A nanobody against primosomal replication protein N

A histidine, with a ring that can both stack against neighbours and form hydrogen bonds, sits between a glutamate and a valine on a strand of primosomal replication protein N from Neisseriales. That strand, the ones beside it and a nearby helix make up the site for a 115-residue nanobody. All structures here come from modelling, and every effect on binding is a prediction drawn from those models, with nothing measured.

Target: MQNQLVLTAAVEREDALRYTPAGLPVLEMWLRHQSRQREAGFERDVGCEVQALLIGEAARKLSGSLAGKMVTVSGFLSQRSLRNPRLVLHIEHVEFVKG

Starting nanobody: EVQLVESGGGLVQTGDSLRLSCAASGSTFRPGSMAWFRQAPGKQRELVARVRINGRTEYADFAKVRFTISRDTAKQTVYLQMSSLRPEDTAVYYCAVSINLDKYWGQGTQVTVSS

Structure prediction before any mutation:
């Protein structure tokens, strides 16, 4: 069953690297998106802020390098936890936007 | 384990068209960006075209008029449509994909364009 989001956004805030109890690195961040989108035949300005996380070796490699950068990310959405319905983007891929 | 299988290469005449394909298999992760590179004898491997995570395409100058990159995300497959082929397009063409931060390469497919 498909669950994929692709988003181009500025990394507004990057938290310090942390680790799961199992020792996996986790990097949490906030992404700010702004664009124009077509909806029901009309163009409108849209903006959102998305909490995202990256788990694993990629988190270690990218820690400290994302804040203030423009990125394109892809991944899946999940609730923060069973008791917290806030959506979080679980990042699978990150590409820096040049320029 | 990720495997990239290129196909569609061969011997053709100047002016012909070819369509290369590359399927990514064996991974639980979806590929990020996908690209085609080529390497002619005695030359360095060079980018031909790339399709980024967001679907944007990028082309080398020599390719932007005659070649088209596309991807089928459901099949995890990338294509290179090559038109108006010239002898200088003769090279081994390599598929490349990103998974996480790592780049993976195929074994290459030979394209030979005779006059």
């Amino acid at each position: 069953m498909q669950n994929q989001l692709v988003l181009t956004a500025a990394v507004e805030r990057e938290d310090a690297l942390r680790y799961t109890p199992a020792g996996l690195p986790v990097l949490e961040m906030w992404l700010r998106h702004q664009s124009r989108q077509r909806e029901a035949g009309f163009e409108r300005d849209v903006g959102c802020e998305v909490q995202a996380l990256l788990i694993g070796e990629a988190a270690r490699k990218l820690s400290g390098s994302l804040a203030g950068k423009m990125v394109t990310v892809s991944g899946f959405l999940s609730q923060r936890s069973l008791r917290n319905p806030r959506l979080v983007l679980h990042i699978e891929h990150v590409e820096f936007v040049k320029g | 384990e990720v495997q990239l299988v290129e196909s569609g290469g061969g011997l053709v005449q100047t002016g012909d068209s070819l369509r290369l394909s590359c399927a990514a298999s064996g991974s639980t992760f979806r590929p990020g960006s996908m690209a085609w590179f080529r390497q002619a004898p005695g030359k360095q491997r060079e980018l031909v075209a790339r399709v980024r995570i967001n679907g944007r395409t990028e082309y080398a100058d020599f390719a932007k008029v005659r070649f088209t990159i596309s991807r089928d995300t459901a099949k995890q497959t990338v294509y290179l449509q090559m038109s108006s082929l010239r002898p200088e397009d003769t090279a081994v063409y390599y598929c490349a994909v990103s998974i996480n931060l790592d780049k993976y390469w195929g074994q290459g497919t030979q394209v030979t364009v005779s006059s």

Residues are numbered sequentially along each chain, without an antibody numbering scheme. At the start, the nanobody's CDR1 loop meets target Gln4, Glu92, His93 and Glu95. CDR2 lies against target Thr72, His93 and Glu95, while CDR3 reaches the helix at Ala58, Lys61 and Leu62. Each variant carries one nanobody mutation and is compared with the reference, the highest-ranking design up to that point.

What does N54S do in CDR2, where Asn54 rests against target Thr72? The mutation is predicted to be neutral, and the reference stays. Serine only brushes target Thr72 and Glu95, and nanobody Ser33 loses its hydrogen bond to Glu95. The asparagine's amide seems dispensable in this setting.

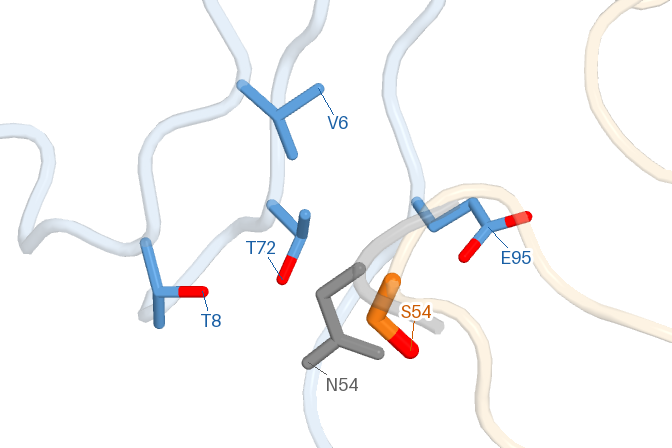
N54S near target Val6, Thr8, Thr72 and Glu95, with the old side chain gray, the new one orange and target residues blue. In every panel, a dashed line is a polar contact in that particular model; a bond that most other predictions lack is treated as absent in the text.

How does G32T fare in CDR1, where the backbone of Gly32 hydrogen-bonds to target His93? It ranks lower. The model cannot place this variant reliably, so its contacts are unknown. Glycine allows tight approaches and unusual backbone angles, and a branched threonine may interfere with either.

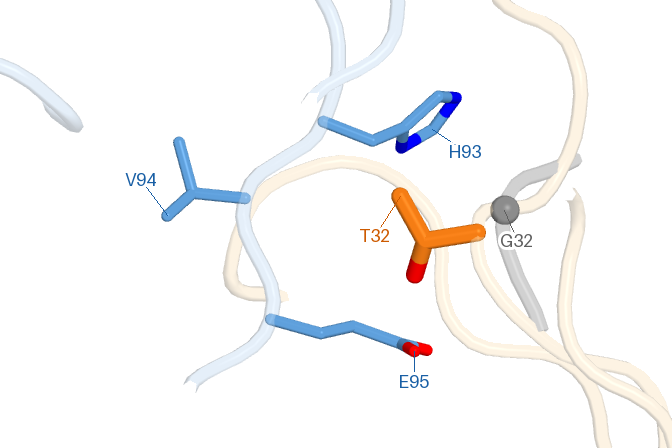
G32T laid onto the earlier design's pose, beside target His93, Val94 and Glu95.

What follows from S98I in CDR3, where Ser98 grazes target His93? This mutation is predicted to be beneficial and enters the reference. Isoleucine makes no lasting contact with the target, but nanobody Arg52 and Asn100 gain hydrogen bonds to the backbone of target Gly99 and Val94, respectively. The benefit is probably indirect, perhaps through a better-supported loop.

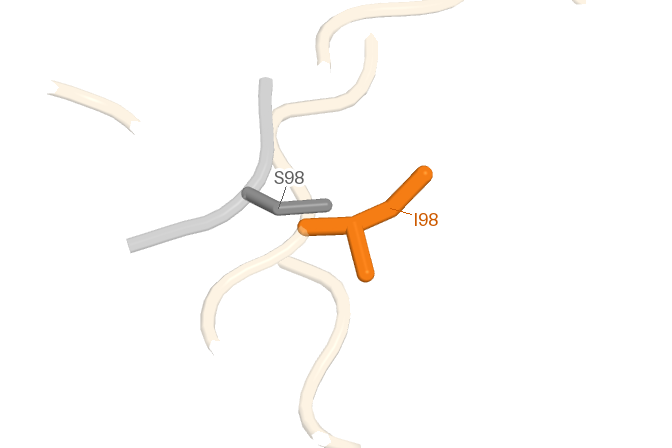
S98I, with no target residue close enough to draw.

What happens with R50D, which reverses the charge of a CDR2 arginine that only skims target Gly99? It is expected to reduce affinity sharply, and no dependable binding arrangement emerges. So faint a contact does not explain the loss. An aspartate might repel target Glu95 nearby, or the arginine might help organize the nanobody's own loops.

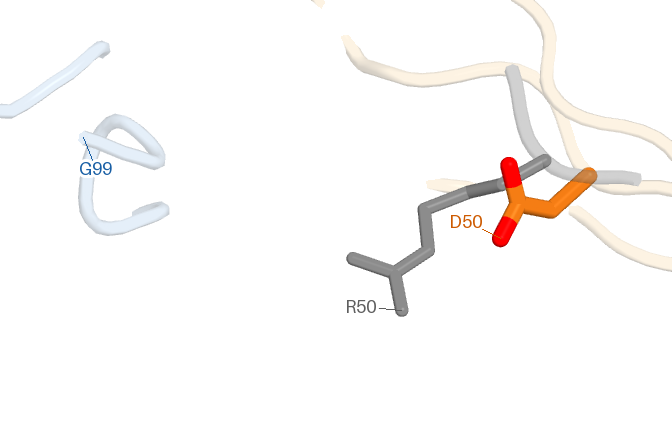
R50D beside target Gly99.

How does the site respond to I99W, at a CDR3 isoleucine that leans on target His93? The variant ranks lower. Tryptophan still meets His93, and nanobody Ile53 and Leu101 gain contact with target Val73 and Lys61. However, nanobody Arg30 and Gly32 lose their backbone hydrogen bonds to His93, and Arg52 loses its bond to target Gly99. The bulky ring may shift how the loops sit.

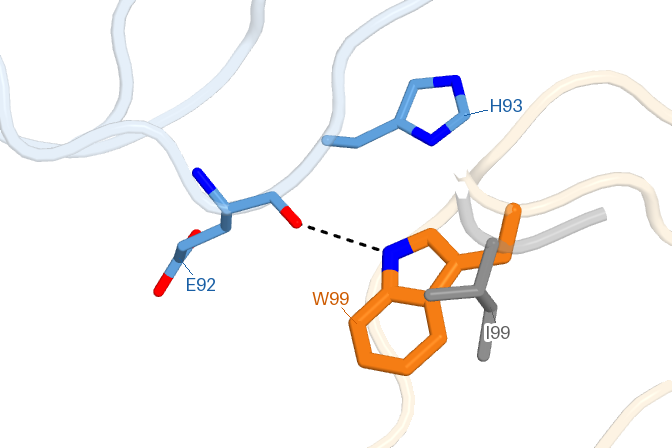
I99W beside target Glu92 and His93.

What about N54H, with Asn54 now in light contact with target Val6, Thr8 and Thr72? The mutation is predicted to be harmful. Histidine only grazes target Thr72 and Glu95, and backbone bonding to target His93 passes from nanobody Arg30 and Gly32 to Asn100. The rigid ring may add bulk without finding a surface that suits it.

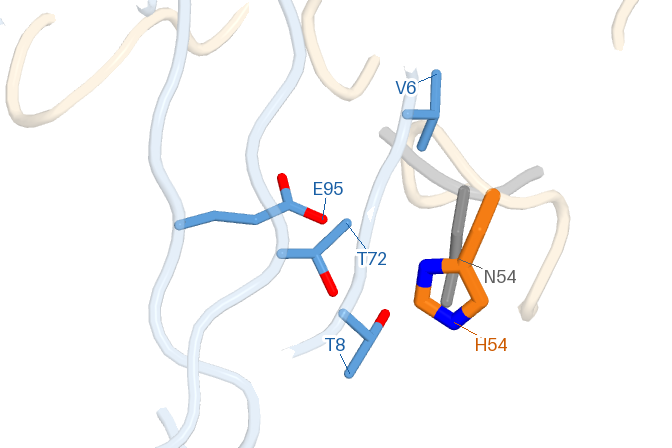
N54H near target Val6, Thr8, Thr72 and Glu95.

What is the effect of D102G in CDR3, where Asp102 forms a salt bridge with target Lys61? It is predicted to be deleterious. Glycine has no persistent target contact, though nanobody Arg30 gains a hydrogen bond to target Gln4. Losing the charge pair is a plausible cause, and glycine may also loosen the loop.

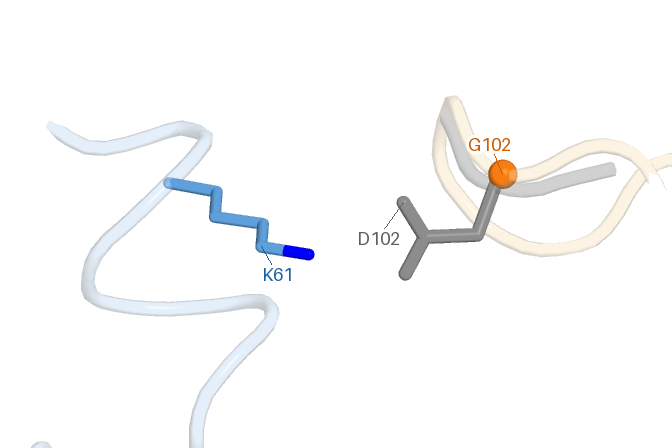
D102G beside target Lys61.

How does I53T compare, given that Ile53 in CDR2 nestles against target Thr72, His93, Val94 and Glu95 and bonds to Glu95 through its backbone? It ranks lower. Threonine keeps contact with Thr72 and His93 and hydrogen-bonds to His93 and Glu95. Nanobody Arg30 gains packing against target Glu92 and Asn100 a backbone bond to His93, while Arg30 and Gly32 lose their bonds to His93 and Ser33 its bond to Glu95. A partly buried hydroxyl gives up bonds to water, and its new partners may not repay that cost.

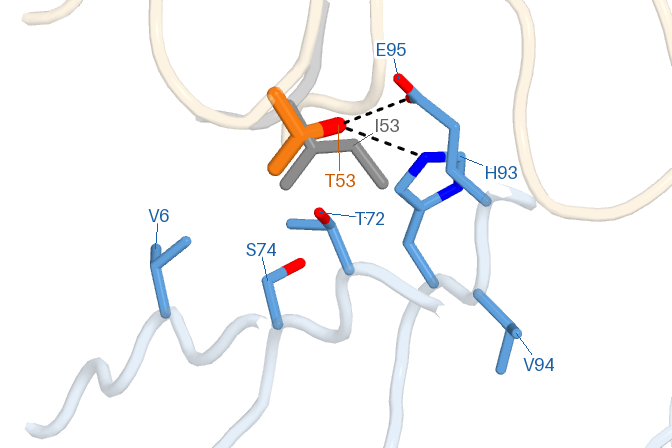
I53T among target Val6, Thr72, Ser74, His93, Val94 and Glu95.

What comes of N54L, in place of the asparagine that brushes target Val6, Thr8 and Thr72? It is predicted to be harmless but brings no gain, so Asn54 stays. Leucine settles against Val6 and Thr72, and nanobody Asn100 and Leu101 engage target His93 and Lys61, respectively. Meanwhile nanobody Arg30, Gly32 and Ile99 lose contacts with His93. The gains and losses may simply cancel.

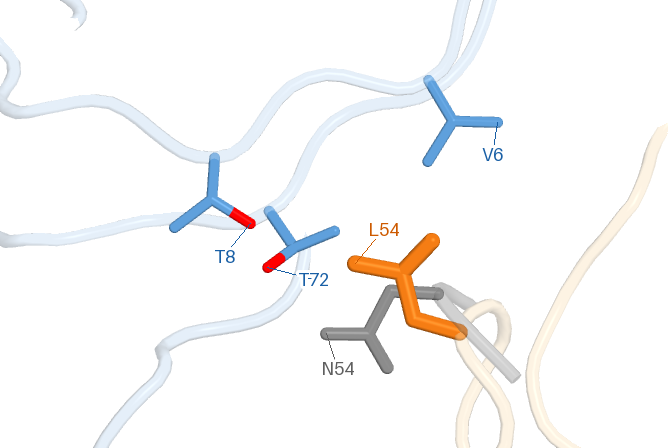
N54L beside target Val6, Thr8 and Thr72.

What does I53F do where Ile53 fits against target Thr72 and the stretch from His93 to Glu95? It is predicted to be severely harmful, and the model finds no trustworthy placement for the nanobody. Phenylalanine is hydrophobic like isoleucine, but its broad, rigid ring probably exceeds the space available.

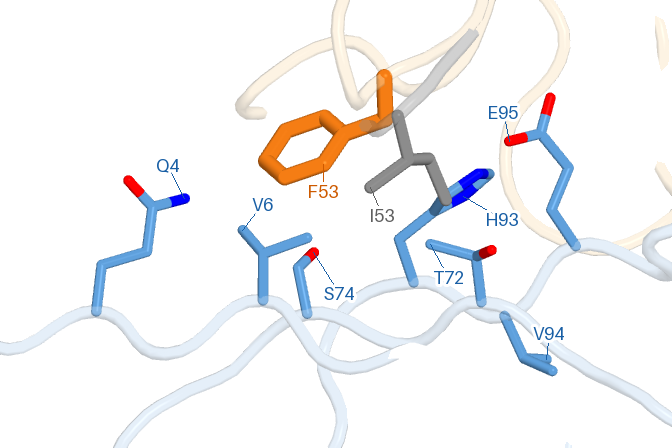
I53F among target Gln4, Val6, Thr72, Ser74, His93, Val94 and Glu95.

And what does I53V do to that same isoleucine, lodged against target Thr72, His93, Val94 and Glu95? It is expected to enhance affinity and joins S98I in the reference. Valine retains contact with Thr72 and His93. Nanobody Asn100 gains a backbone bond to His93 and Leu101 meets target Lys61, while Arg30, Gly32 and Ile99 give up contacts with His93. Similar shifts accompany lower-ranking variants, so they cannot explain the gain alone. Valine has nearly threonine's shape without the hydroxyl, which suggests that this spot prefers a small, nonpolar side chain.

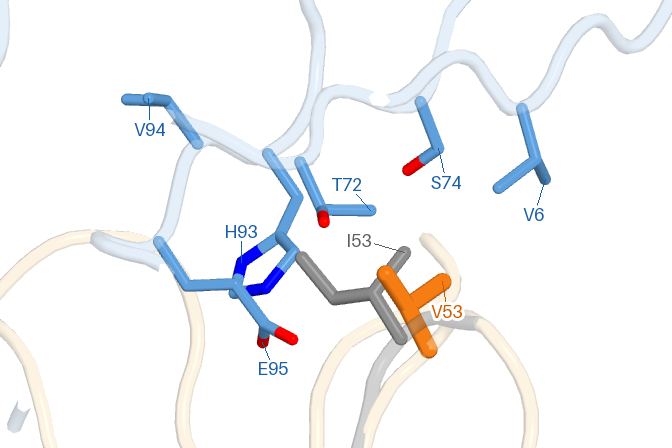
I53V among target Val6, Thr72, Ser74, His93, Val94 and Glu95.

How does D102E fare, now that Asp102 only lightly touches target Lys61? The variant ranks lower, even though glutamate forms a salt bridge with Lys61. The contacts do not account for this. With glycine also ranking lower, aspartate's short reach or its influence on loop shape may matter more than the bridge itself.

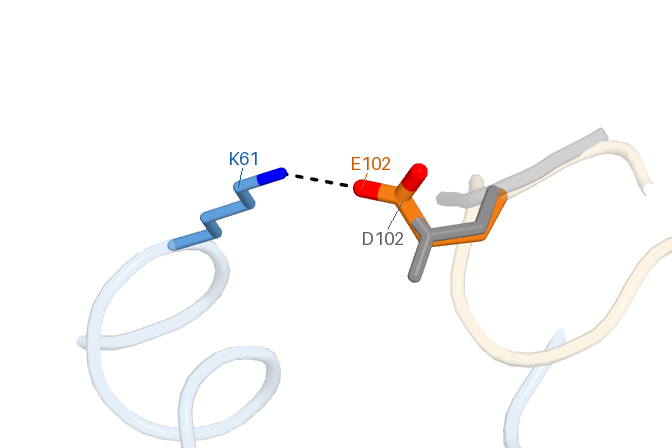
D102E beside target Lys61.

What results from I98Y, at a CDR3 isoleucine that now just grazes target His93? The mutation is predicted to be strongly deleterious, and the complex cannot be modelled with confidence. If position 98 supports the loop from within, isoleucine may fill a space that serine leaves open and tyrosine overcrowds.

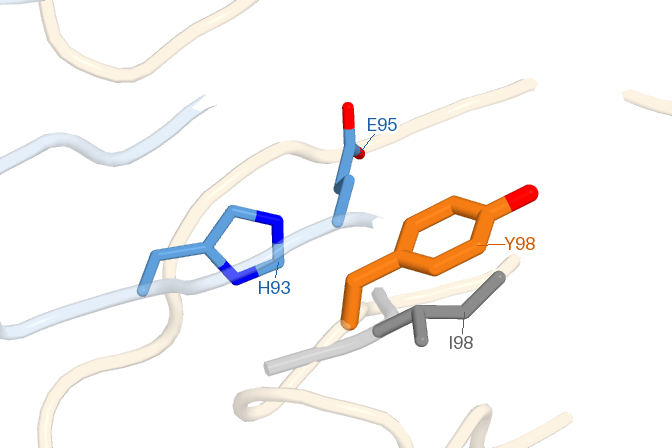
I98Y near target His93 and Glu95.

What does N54L do with Val53 next door and Asn54 resting against target Thr72? This time it is expected to reduce affinity. Leucine again meets target Val6 and Thr72, and nanobody Asp102 bridges to target Lys61, but nanobody Arg52 loses its packing against target Glu95 and Val53 its packing against His93. Leucine may displace its neighbours, a reminder that a mutation's effect depends on its surroundings.

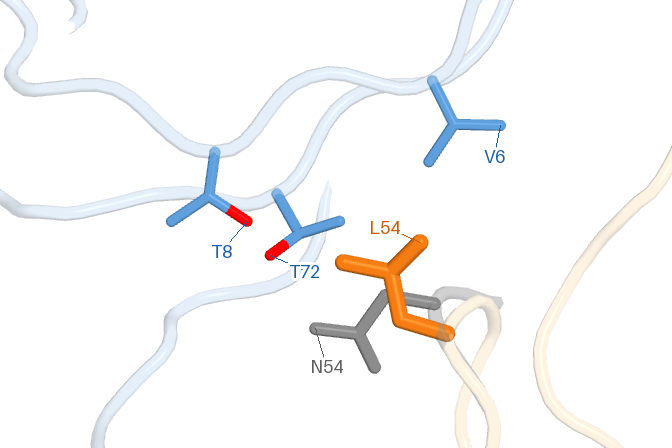
N54L in the Val53 design, beside target Val6, Thr8 and Thr72.

What is the effect of R56G, at a CDR2 arginine in marginal contact with target Val97? It ranks lower. Glycine makes no consistent target contact. Nanobody Arg50 gains a salt bridge with target Glu95, but Arg52 loses its hydrogen bond to the backbone of target Phe96. A floppier loop, or less positive charge near an acidic strand, could be responsible.

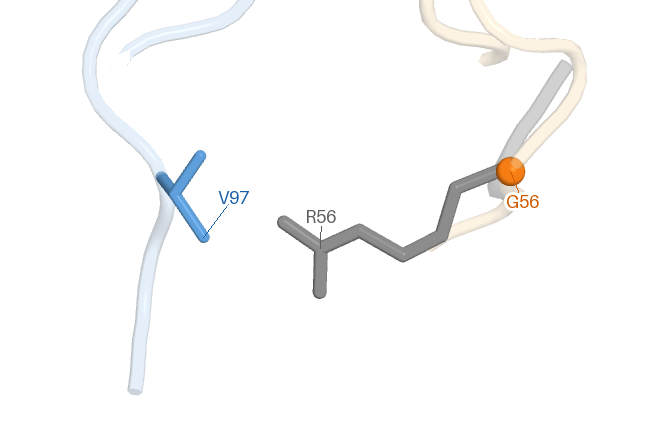
R56G beside target Val97.

What happens with F29M in CDR1, where Phe29 has no regular contact with the target? The mutation is predicted to be helpful and is carried forward with S98I and I53V. Methionine has no regular target contact either, so the interface offers no explanation. Its flexible side chain may let CDR1 pack more comfortably within the nanobody.

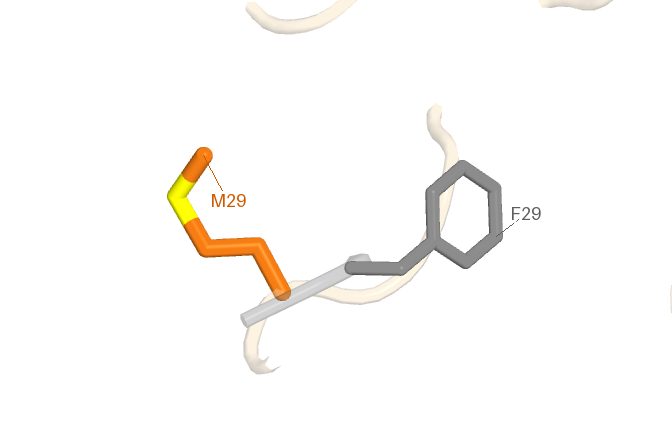
F29M, with no target residue close enough to draw.

How does P31M fare at another CDR1 position, where Pro31 makes no sustained target contact? It is predicted to be harmful. Methionine lies against target Gln4 and Val6, its backbone bonds to target Ser74, and nanobody Arg50 bridges to target Glu95. Yet nanobody Arg30 loses its hold on target Asn3, Gln4 and Glu92. Proline's rigidity may be what keeps that arginine in position.

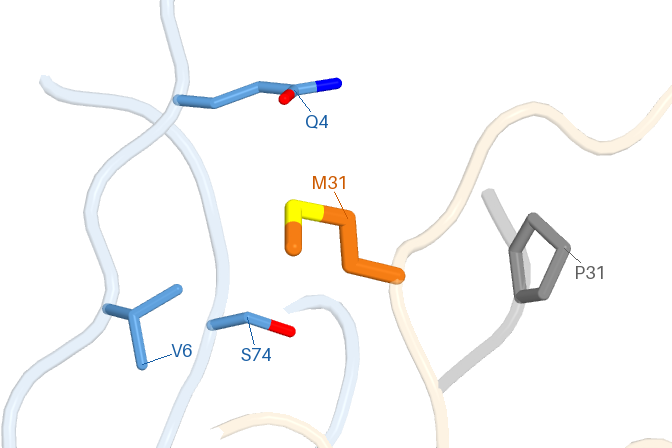
P31M beside target Gln4, Val6 and Ser74.

The best design overall combines F29M, I53V and S98I. It ranks far higher than the starting nanobody, though its predicted interface carries only moderate confidence.

Final nanobody: EVQLVESGGGLVQTGDSLRLSCAASGSTMRPGSMAWFRQAPGKQRELVARVRVNGRTEYADFAKVRFTISRDTAKQTVYLQMSSLRPEDTAVYYCAVIINLDKYWGQGTQVTVSS

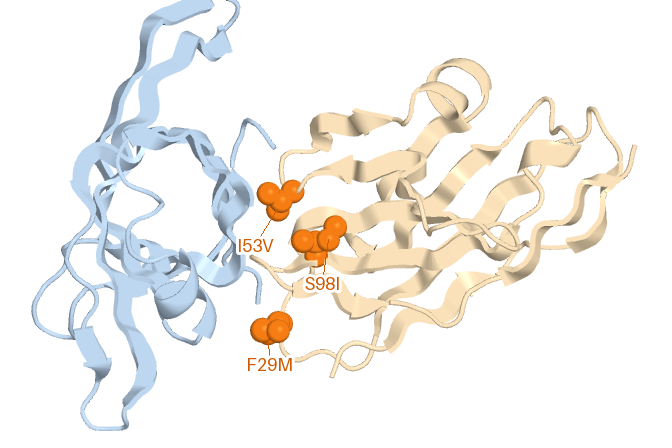
The whole final complex, with the target pale blue, the nanobody pale orange and the side chains that differ from the start as orange spheres.

Against this target, the predictions favor a binder that grips the strand from Glu92 to Phe96 with charged and polar groups around a compact hydrophobic contact. Nanobody Arg30 pairs with target Glu92 and reaches Asn3 and Gln4. Nanobody Arg52 pairs with target Glu95, which also bonds to nanobody Ser33, and the same arginine bonds to the backbone of target Phe96 and Gly99. Nanobody Asn100 bonds to target Glu92, His93 and Val94, while Leu101 covers the helix at Lys61 and Leu62. These positions carry the modelled interface, although none is mutated here.

Among the nanobody positions tested, 53 calls for a small, nonpolar side chain against target Val6, Thr72 and His93, and no replacement beats asparagine at 54. The predictions also favor methionine at 29 and isoleucine at 98, which probably act through loop shape, along with keeping Pro31, Gly32, Arg50, Arg56, Ile99 and Asp102. They count against large aromatic rings at 53, 98 and 99, a hydroxyl at 53, aspartate at 50, and new contacts that come at the expense of the arginines holding the target's glutamates.